Nanobody variants against a replication initiation protein

The nanobody covers a surface made of a short helix, neighbouring strands and several loops, where hydrophobic side chains lie beside charged ones. This surface belongs to a replication initiation protein from Pseudomonadota, possibly a single domain of it. None of these binders was made or assayed, so all structures and outcomes are computed predictions.

Target sequence: DDLHFGVRIAGKERAILAKYIQFNQPHAMFWLGFDVDRIGAAIDWSDRNAPAPTLTITNPENGHAHLLYALKTSVRTAPNGKMKPLKYAAAVENALRKKLGADTGYSGLICKNPNHCHWKIAVWQ

Starting nanobody: QVQLVESGGGLVQPGGSLRLSCVASGFTSPSLEVLYMGWFRQAPGKEREGLSLIWIDGDGTTSYSDSVKGRFTISRDNAKNTVYLQMNSLKPEDTAVYYCVAFVLINYGGSPYWGQGTQVTVSS

Predicted structure:
Amino acid sequence: DDLHFGVRIAGKERAILAKYIQFNQPHAMFWLGFDVDRIGAAIDWSDRNAPAPTLTITNPENGHAHLLYALKTSVRTAPNGKMKPLKYAAAVENALRKKLGADTGYSGLICKNPNHCHWKIAVWQ
Amino acid sequence: QVQLVESGGGLVQPGGSLRLSCVASGFTSPSLEVLYMGWFRQAPGKEREGLSLIWIDGDGTTSYSDSVKGRFTISRDNAKNTVYLQMNSLKPEDTAVYYCVAFVLINYGGSPYWGQGTQVTVSS
């Protein structure tokens, strides 16, 4: 339920075949995404006083993962969007990135495609 | 409920070897599936560090952190949810409590389970 709402796909068949996908709509943020490049990335968030991610997408070859957090309310990212929600979302994103020890160079625009057979998926409640 | 029991820790001299074992038990639900098992460690004053994973639900792909690659080997018993960590060429920096972890899927949700830990001390 979580990715189908916020994922922008050129076509379902193409997105299912693609190894990486865009997970937010062009002008609305539904997900915060983080790239954690260490062994056990999908599980060590609990040791870092971070909330459980909604979805983890792990590379089985190296144990690195993308951690996705669903927002209860989307944030408009178009130029006509309100500034206070954007600043709040950015502050939450920065604090969570620090807690997770996530890659600061990760753009947050694309993630591993959870429907691609190469990746290992866990959905968190 | 799944329980993990580590064994094989102890005192060893630098350059020595130890073999840790982790037995996972409590698999009573047909909807329970162990996705992978692995090893972490925690030295005093440091965060728990991931060392190695082995994927149970496939062909046994393994992965290692750079700090232990080439010195440590993770393996499993094909007949049960038991994994081993062979630790060779041990250094004083390897002194830590070593934890077994299992990532378990129960129906649609994943959960990590941790063992109690076993102390490894590398000292002359």

Numbering is sequential along each chain and follows no antibody scheme. In the starting model, target Ile43 is surrounded by binder Tyr36 in CDR1, framework Phe40 and Trp114, and Val101, Phe103 and Pro112 in CDR3. Binder Glu47, Arg48 and Asp57 form salt bridges with target Arg48, Asp47 and Lys120, respectively. Each step mutates the running best, initially this design, and is compared with it.

Would Trp55Ala be a step backward for this binder? Yes, predicted binding worsens. The CDR2 tryptophan lies against target Thr58, Pro60 and Lys120 and hydrogen-bonds to the backbone of Pro60. With alanine, the binder has no reliable placement, probably because a methyl group cannot cover the same surface. Trp55 stays.

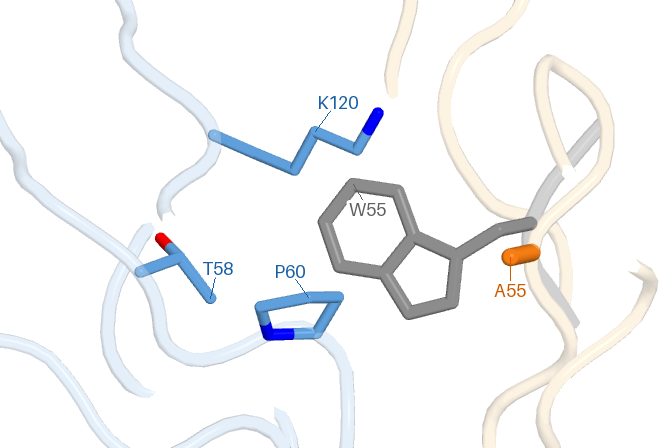
Trp55Ala is shown with the old side chain in gray, the new one in orange, and target Thr58, Pro60 and Lys120 in blue. The close-ups each come from a single predicted structure, whose polar contacts are dashed; the text goes by what most predictions agree on, which may be fewer bonds.

Does Trp55Ile + Gly110Ile weaken or strengthen the binder's grip? It greatly weakens the predicted grip. Besides replacing the CDR2 ring, the pair adds a branched side chain where CDR3 Gly110 only grazes target Val123 and Trp124. No dependable complex emerges, and the loss cannot be divided between the mutations. Neither is kept.

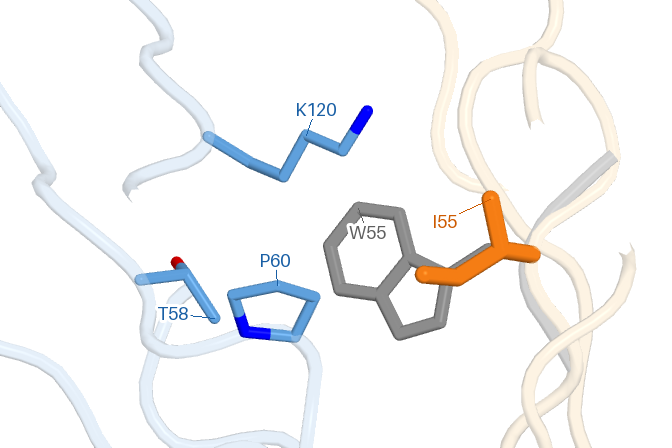
Trp55Ile, with the variant laid onto the earlier design's pose, appears beside target Thr58, Pro60 and Lys120.

Does the Phe103Trp + Tyr108Met variant hold on to the target more tightly? Seemingly not; its modelled grip stays similar. In CDR3, Trp103 keeps the phenylalanine's contacts with target Ile43, Ala122 and Trp124 and also reaches Ala42, while Met108 skims target Val123 as the tyrosine does. The added contact brings no evident net gain, and the start remains the running best.

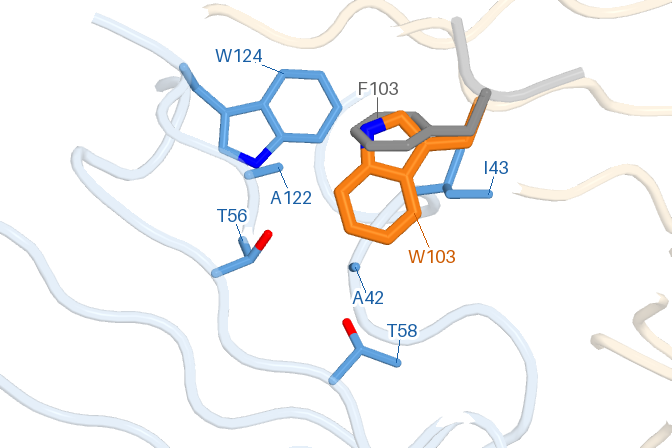
Phe103Trp is shown among target residues including Ala42, Ile43, Ala122 and Trp124.

Does Thr61Asp + Tyr108Thr weaken or strengthen binding to the target? It weakens predicted binding. Binder Thr61 in CDR2 brushes target Pro60 and Glu61, and Tyr108 is similarly peripheral. An aspartate might be repelled by Glu61, but the variant's placement is uncertain and neither mutation is tried alone. Both are dropped.

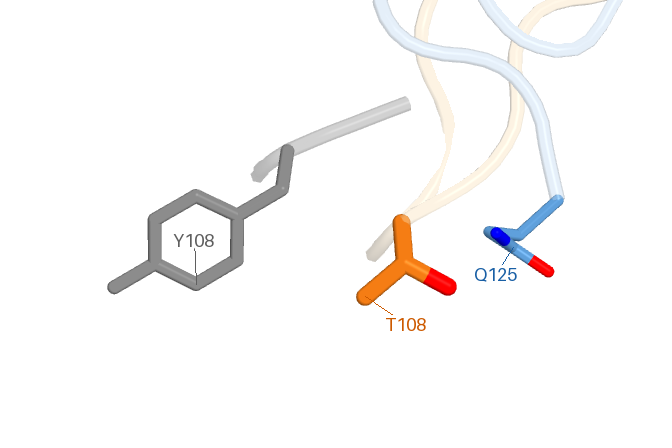
Tyr108Thr is shown near target Gln125.

How is the thermodynamic favourability of binding affected by Gly109Arg + Gly110Pro? It is predicted to go up sharply. Both CDR3 glycines make only glancing contact, whereas Pro110 rests on target Ala122, Val123 and Trp124. Arg109 finds no lasting partner. Elsewhere, binder Glu47 settles against target Arg48, and binder Tyr36 eases off target Ile43. Replacing flexible glycines may steady the loop, though this step cannot credit either mutation alone. The pair enters the running best.

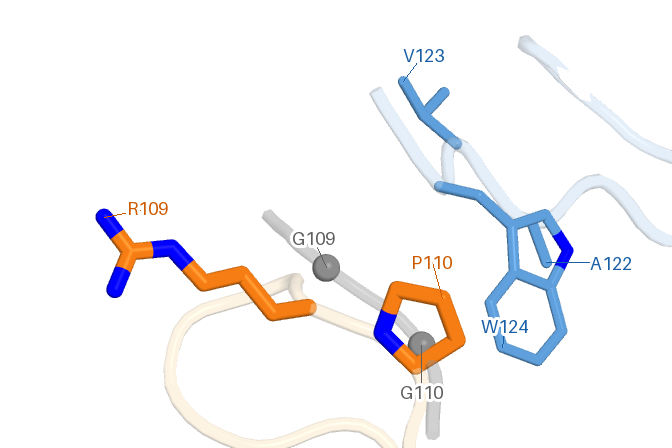
Gly109Arg + Gly110Pro is shown with target Ala122, Val123 and Trp124.

Would Pro110Ile set this binder back? Yes, computed binding worsens greatly. Proline's fit against target Ala122, Val123 and Trp124 gives way to an unsettled complex. Isoleucine is also hydrophobic, so shape or backbone geometry probably matters more here than greasiness. Pro110 stays.

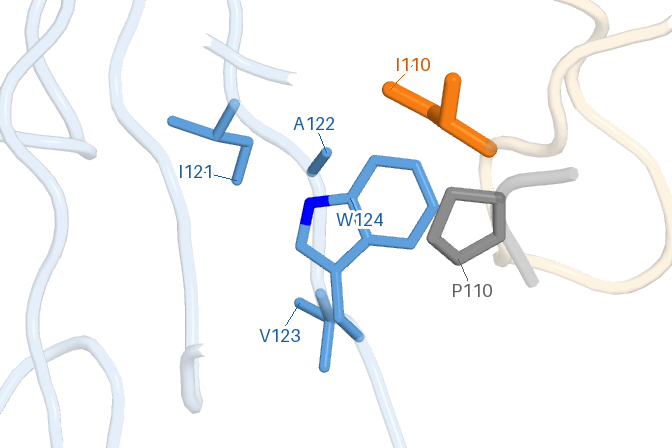
Pro110Ile is shown beside target Ile121, Ala122, Val123 and Trp124.

Does Tyr36Val loosen or tighten the binder's grip? It loosens the predicted grip severely. The CDR1 tyrosine only lightly meets target Gly40 and Ile43, and valine still grazes Ile43. However, binder Phe40 shifts from target Ile43 toward Asp44, and binder Glu47 and Arg48 lose packing against their charged partners, while binder Thr61 and Ser63 gain contact with target Pro60 and Glu61. Tyr36 may therefore support the surrounding interface, and it is retained.

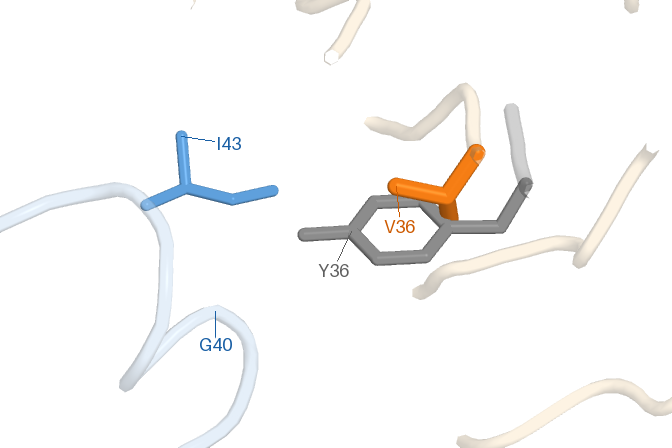
Tyr36Val is shown with target Gly40 and Ile43.

Does the Pro110Phe variant hold the target more tightly? Seemingly not; its modelled grip loosens drastically. With an aromatic ring replacing the proline beside target Ala122, Val123 and Trp124, no convincing bound arrangement appears. Together with the isoleucine result, this suggests little room for bulk. The running best is unchanged.

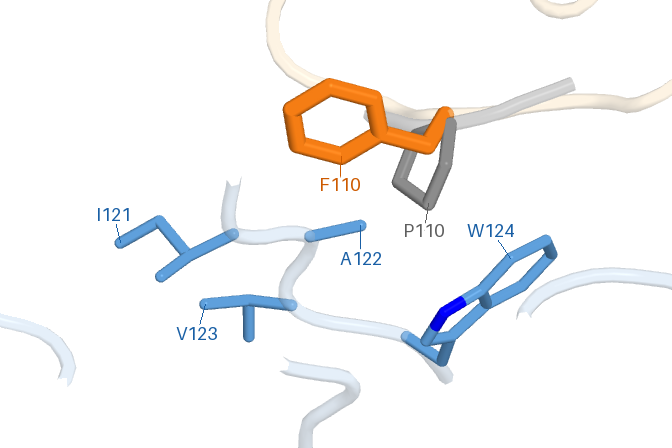
Pro110Phe is shown beside target Ile121, Ala122, Val123 and Trp124.

Does Phe103Ala weaken or strengthen binding? It strengthens predicted binding. Phenylalanine presses on target Ile43, Ala122 and Trp124, whereas alanine hardly reaches Ile43 and Trp124. Binder Tyr36, Phe40 and Thr61 gain packing on target Ile43, Asp44 and Pro60, respectively. In exchange, binder Glu47 and Leu53 lose packing on target Arg48 and Ile39, and Trp55 loses its hydrogen bond. Removing the ring may let the whole face seat better. Ala103 joins Arg109 and Pro110 in the running best.

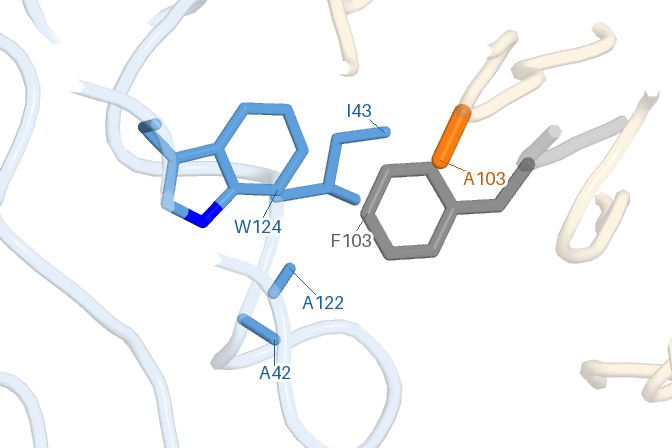
Phe103Ala is shown with target Ala42, Ile43, Ala122 and Trp124.

How does Thr62Ser affect the favourability of binding? It is essentially unaffected in the prediction. This CDR2 threonine skirts target Pro60 and Glu61, and serine keeps a faint contact with Pro60. The missing methyl group apparently contributes little, and the mutation is not carried forward.

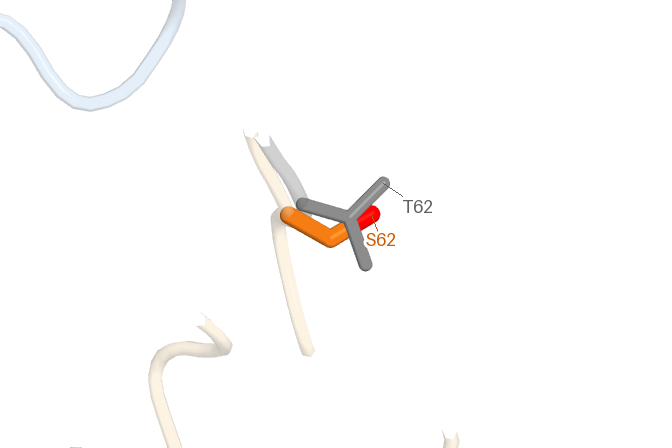
Thr62Ser is shown with no target residue close enough to draw.

Would Trp55Gln + Pro112Tyr be a step backward? Yes, predicted binding becomes much worse. In the running best, Trp55 covers target Thr58, Pro60 and Lys120, while Pro112 nestles among target Ile43, Trp45, Ser46 and Trp124. The variant cannot be placed with confidence, plausibly because both patches are disturbed at once. It is set aside.

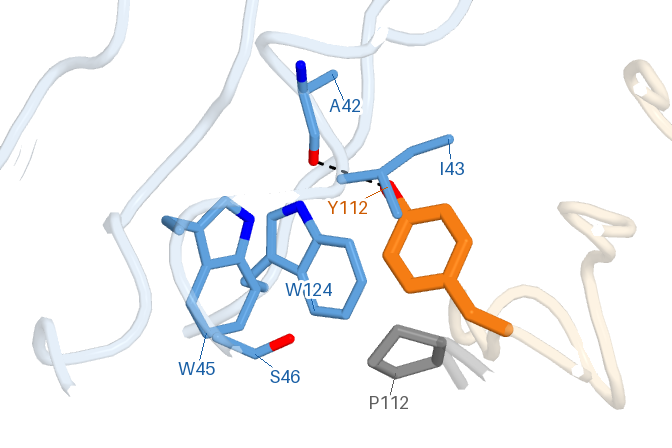
Pro112Tyr is shown with target Ala42, Ile43, Trp45, Ser46 and Trp124.

Does Trp55Val weaken or strengthen the hold on the target? It weakens the computed hold. Valine still meets target Lys120 but loses Thr58 and Pro60, and new contacts from binder Thr61 and Ser63 to target Glu61 do not compensate. Like alanine, valine seems too small to span this patch, so Trp55 stays.

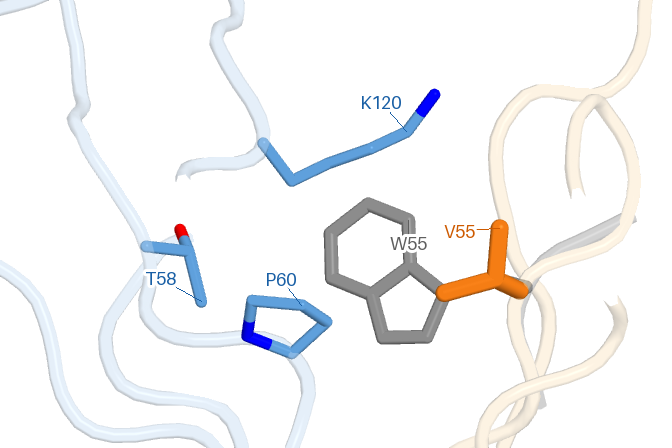
Trp55Val is shown with target Thr58, Pro60 and Lys120.

Does the Ala102Leu variant cling more tightly? Seemingly not; its predicted grip is far looser. Either residue at this CDR3 position makes only marginal contact with target Ile43, so the contacts do not explain the loss. Leucine might crowd the binder's own structure. Ala102 is kept.

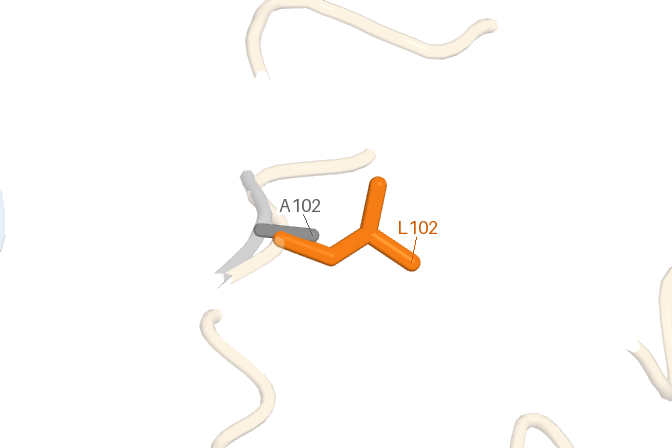
Ala102Leu is shown with no target residue near enough to draw.

Does Thr61Ser + Pro110Gly weaken or strengthen binding? Neither; predicted binding is steady. Ser61 retains little of threonine's contact with target Pro60. Gly110 gives up proline's packing on target Val123 and Trp124 but forms a backbone-to-backbone hydrogen bond with Val123, and binder Arg109 now leans on Trp124. These gains may offset the losses. The running best stands.

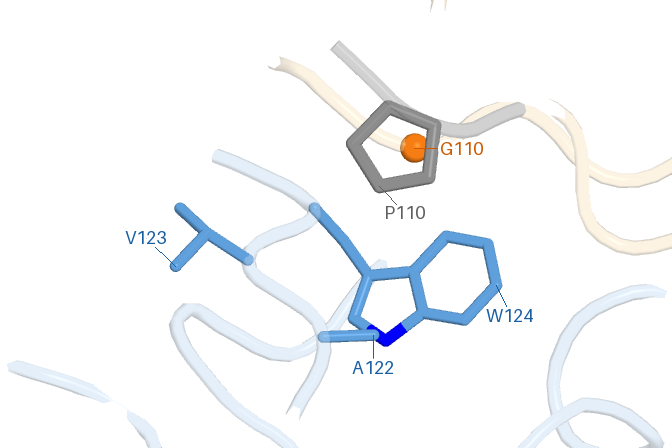
Pro110Gly, one mutation of the pair, is shown with target Ala122, Val123 and Trp124.

How is the favourability of binding affected by Pro110Gly alone? It is computed to stay about level. The same hydrogen bond to target Val123 appears, and binder Arg109 again meets target Trp124. Proline is thus dispensable with Ala103 and Arg109 present, which cautions against giving it sole credit for the earlier gain. With no advantage to switching, Pro110 remains.

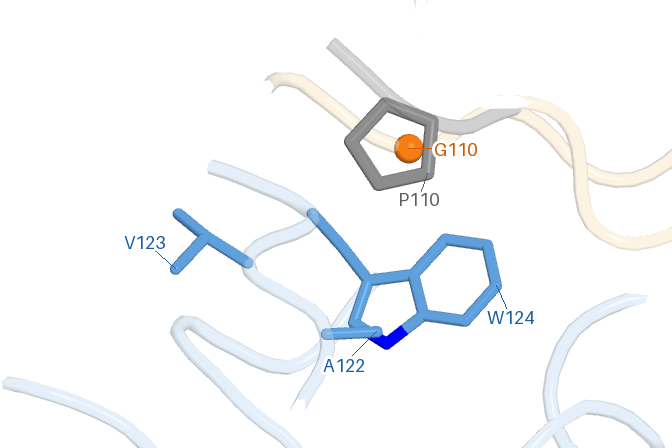
Pro110Gly is shown with target Ala122, Val123 and Trp124.

Would Trp55Tyr + Pro112Asn set the binder back? Yes, expected binding falls steeply, and no trustworthy placement results. Tyrosine offers a smaller ring to target Thr58, Pro60 and Lys120, while asparagine brings a polar amide to the position facing target Ile43, Trp45 and Trp124. Either could contribute, and neither is adopted.

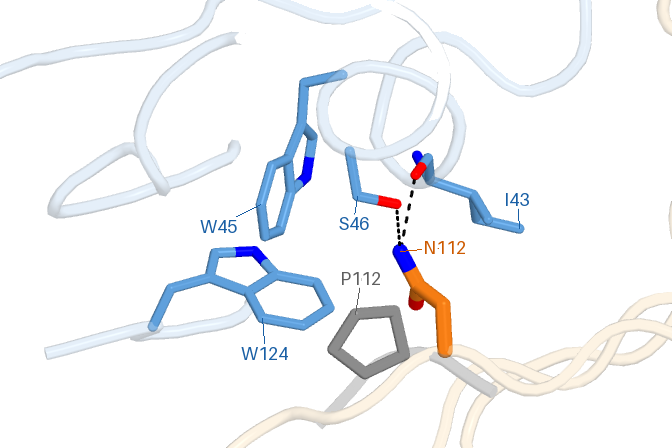
Pro112Asn is shown with target Ile43, Trp45, Ser46 and Trp124.

Does Pro112Gln loosen or tighten the grip? It greatly loosens the predicted grip, leaving the bound arrangement unresolved. This step isolates position 112. Proline's compact, nonpolar ring probably suits the largely hydrophobic site formed by target Ile43, Trp45, Ser46 and Trp124, and it may also hold CDR3 in shape. Pro112 stays.

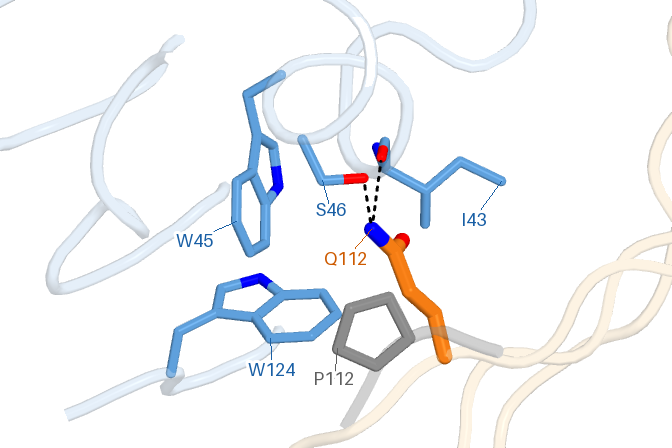
Pro112Gln is shown with target Ile43, Trp45, Ser46 and Trp124.

Does the Tyr36Ile + Pro112Trp variant hold on more tightly? Seemingly not; its modelled grip loosens. Both positions lose target Ile43: Ile36 only grazes Ala42 and Ala122, while Trp112 lies against Trp45, Ser46, Ala52 and Trp124. The binder appears to shift, as its Trp55 trades target Pro60 for Ala42 and its Ser63 and Pro110 lose target Asn62 and Val123. New contacts, including a salt bridge from binder Asp59 to target Lys120, do not make up the difference. The pair is dropped.

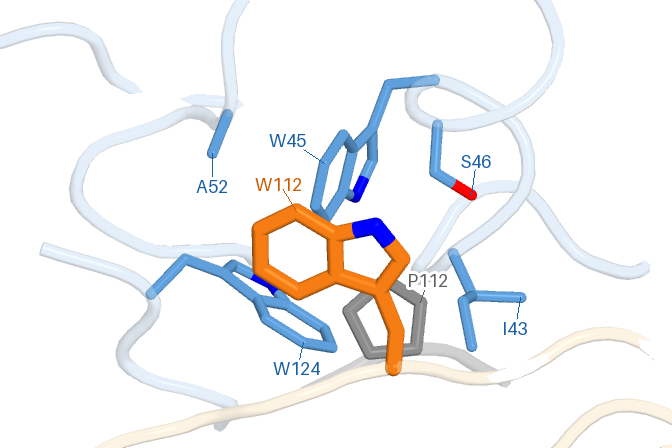
Pro112Trp is shown with target Ile43, Trp45, Ser46, Ala52 and Trp124.

The best design overall carries Phe103Ala + Gly109Arg + Gly110Pro. It is predicted to bind far better than the start, with moderate confidence in its modelled interface.

Final nanobody: QVQLVESGGGLVQPGGSLRLSCVASGFTSPSLEVLYMGWFRQAPGKEREGLSLIWIDGDGTTSYSDSVKGRFTISRDNAKNTVYLQMNSLKPEDTAVYYCVAAVLINYRPSPYWGQGTQVTVSS

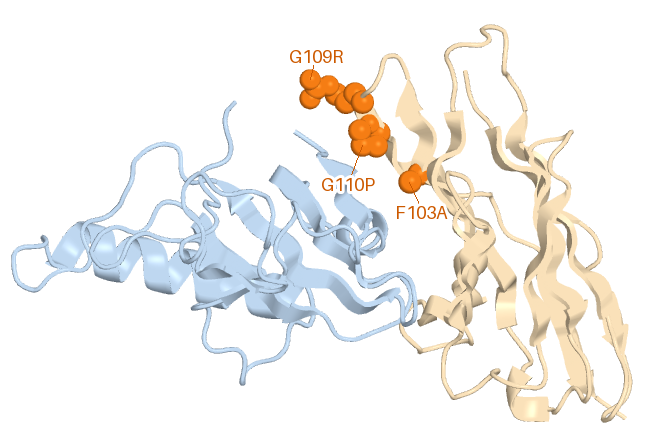
The whole final complex is shown with the target in pale blue, the binder in pale orange, and the side chains that differ from the start as orange spheres.

Against this target, the predictions favour close, well-fitted cover of Ile43 and Trp124. Binder Tyr36, Phe40, Val101 and Pro112 gather around target Ile43, with an aromatic ring preferred at 36 and compact proline at 112. Binder position 55 favours a broad tryptophan across target Thr58, Pro60 and Lys120. Salt bridges from binder Glu47, Arg48 and Asp57, and a hydrogen bond from binder Trp114 to target Ser46, add polar contacts, although no step mutates those residues.

In the binder's CDR3, the predictions favour small alanines at 102 and 103. Arg109, which hydrogen-bonds to the backbone of target Gln125 in the final model, goes about equally well with proline or glycine at 110. The changes to avoid are shrinking Tyr36 or Trp55, replacing Pro112, and adding bulk at 102 or 110.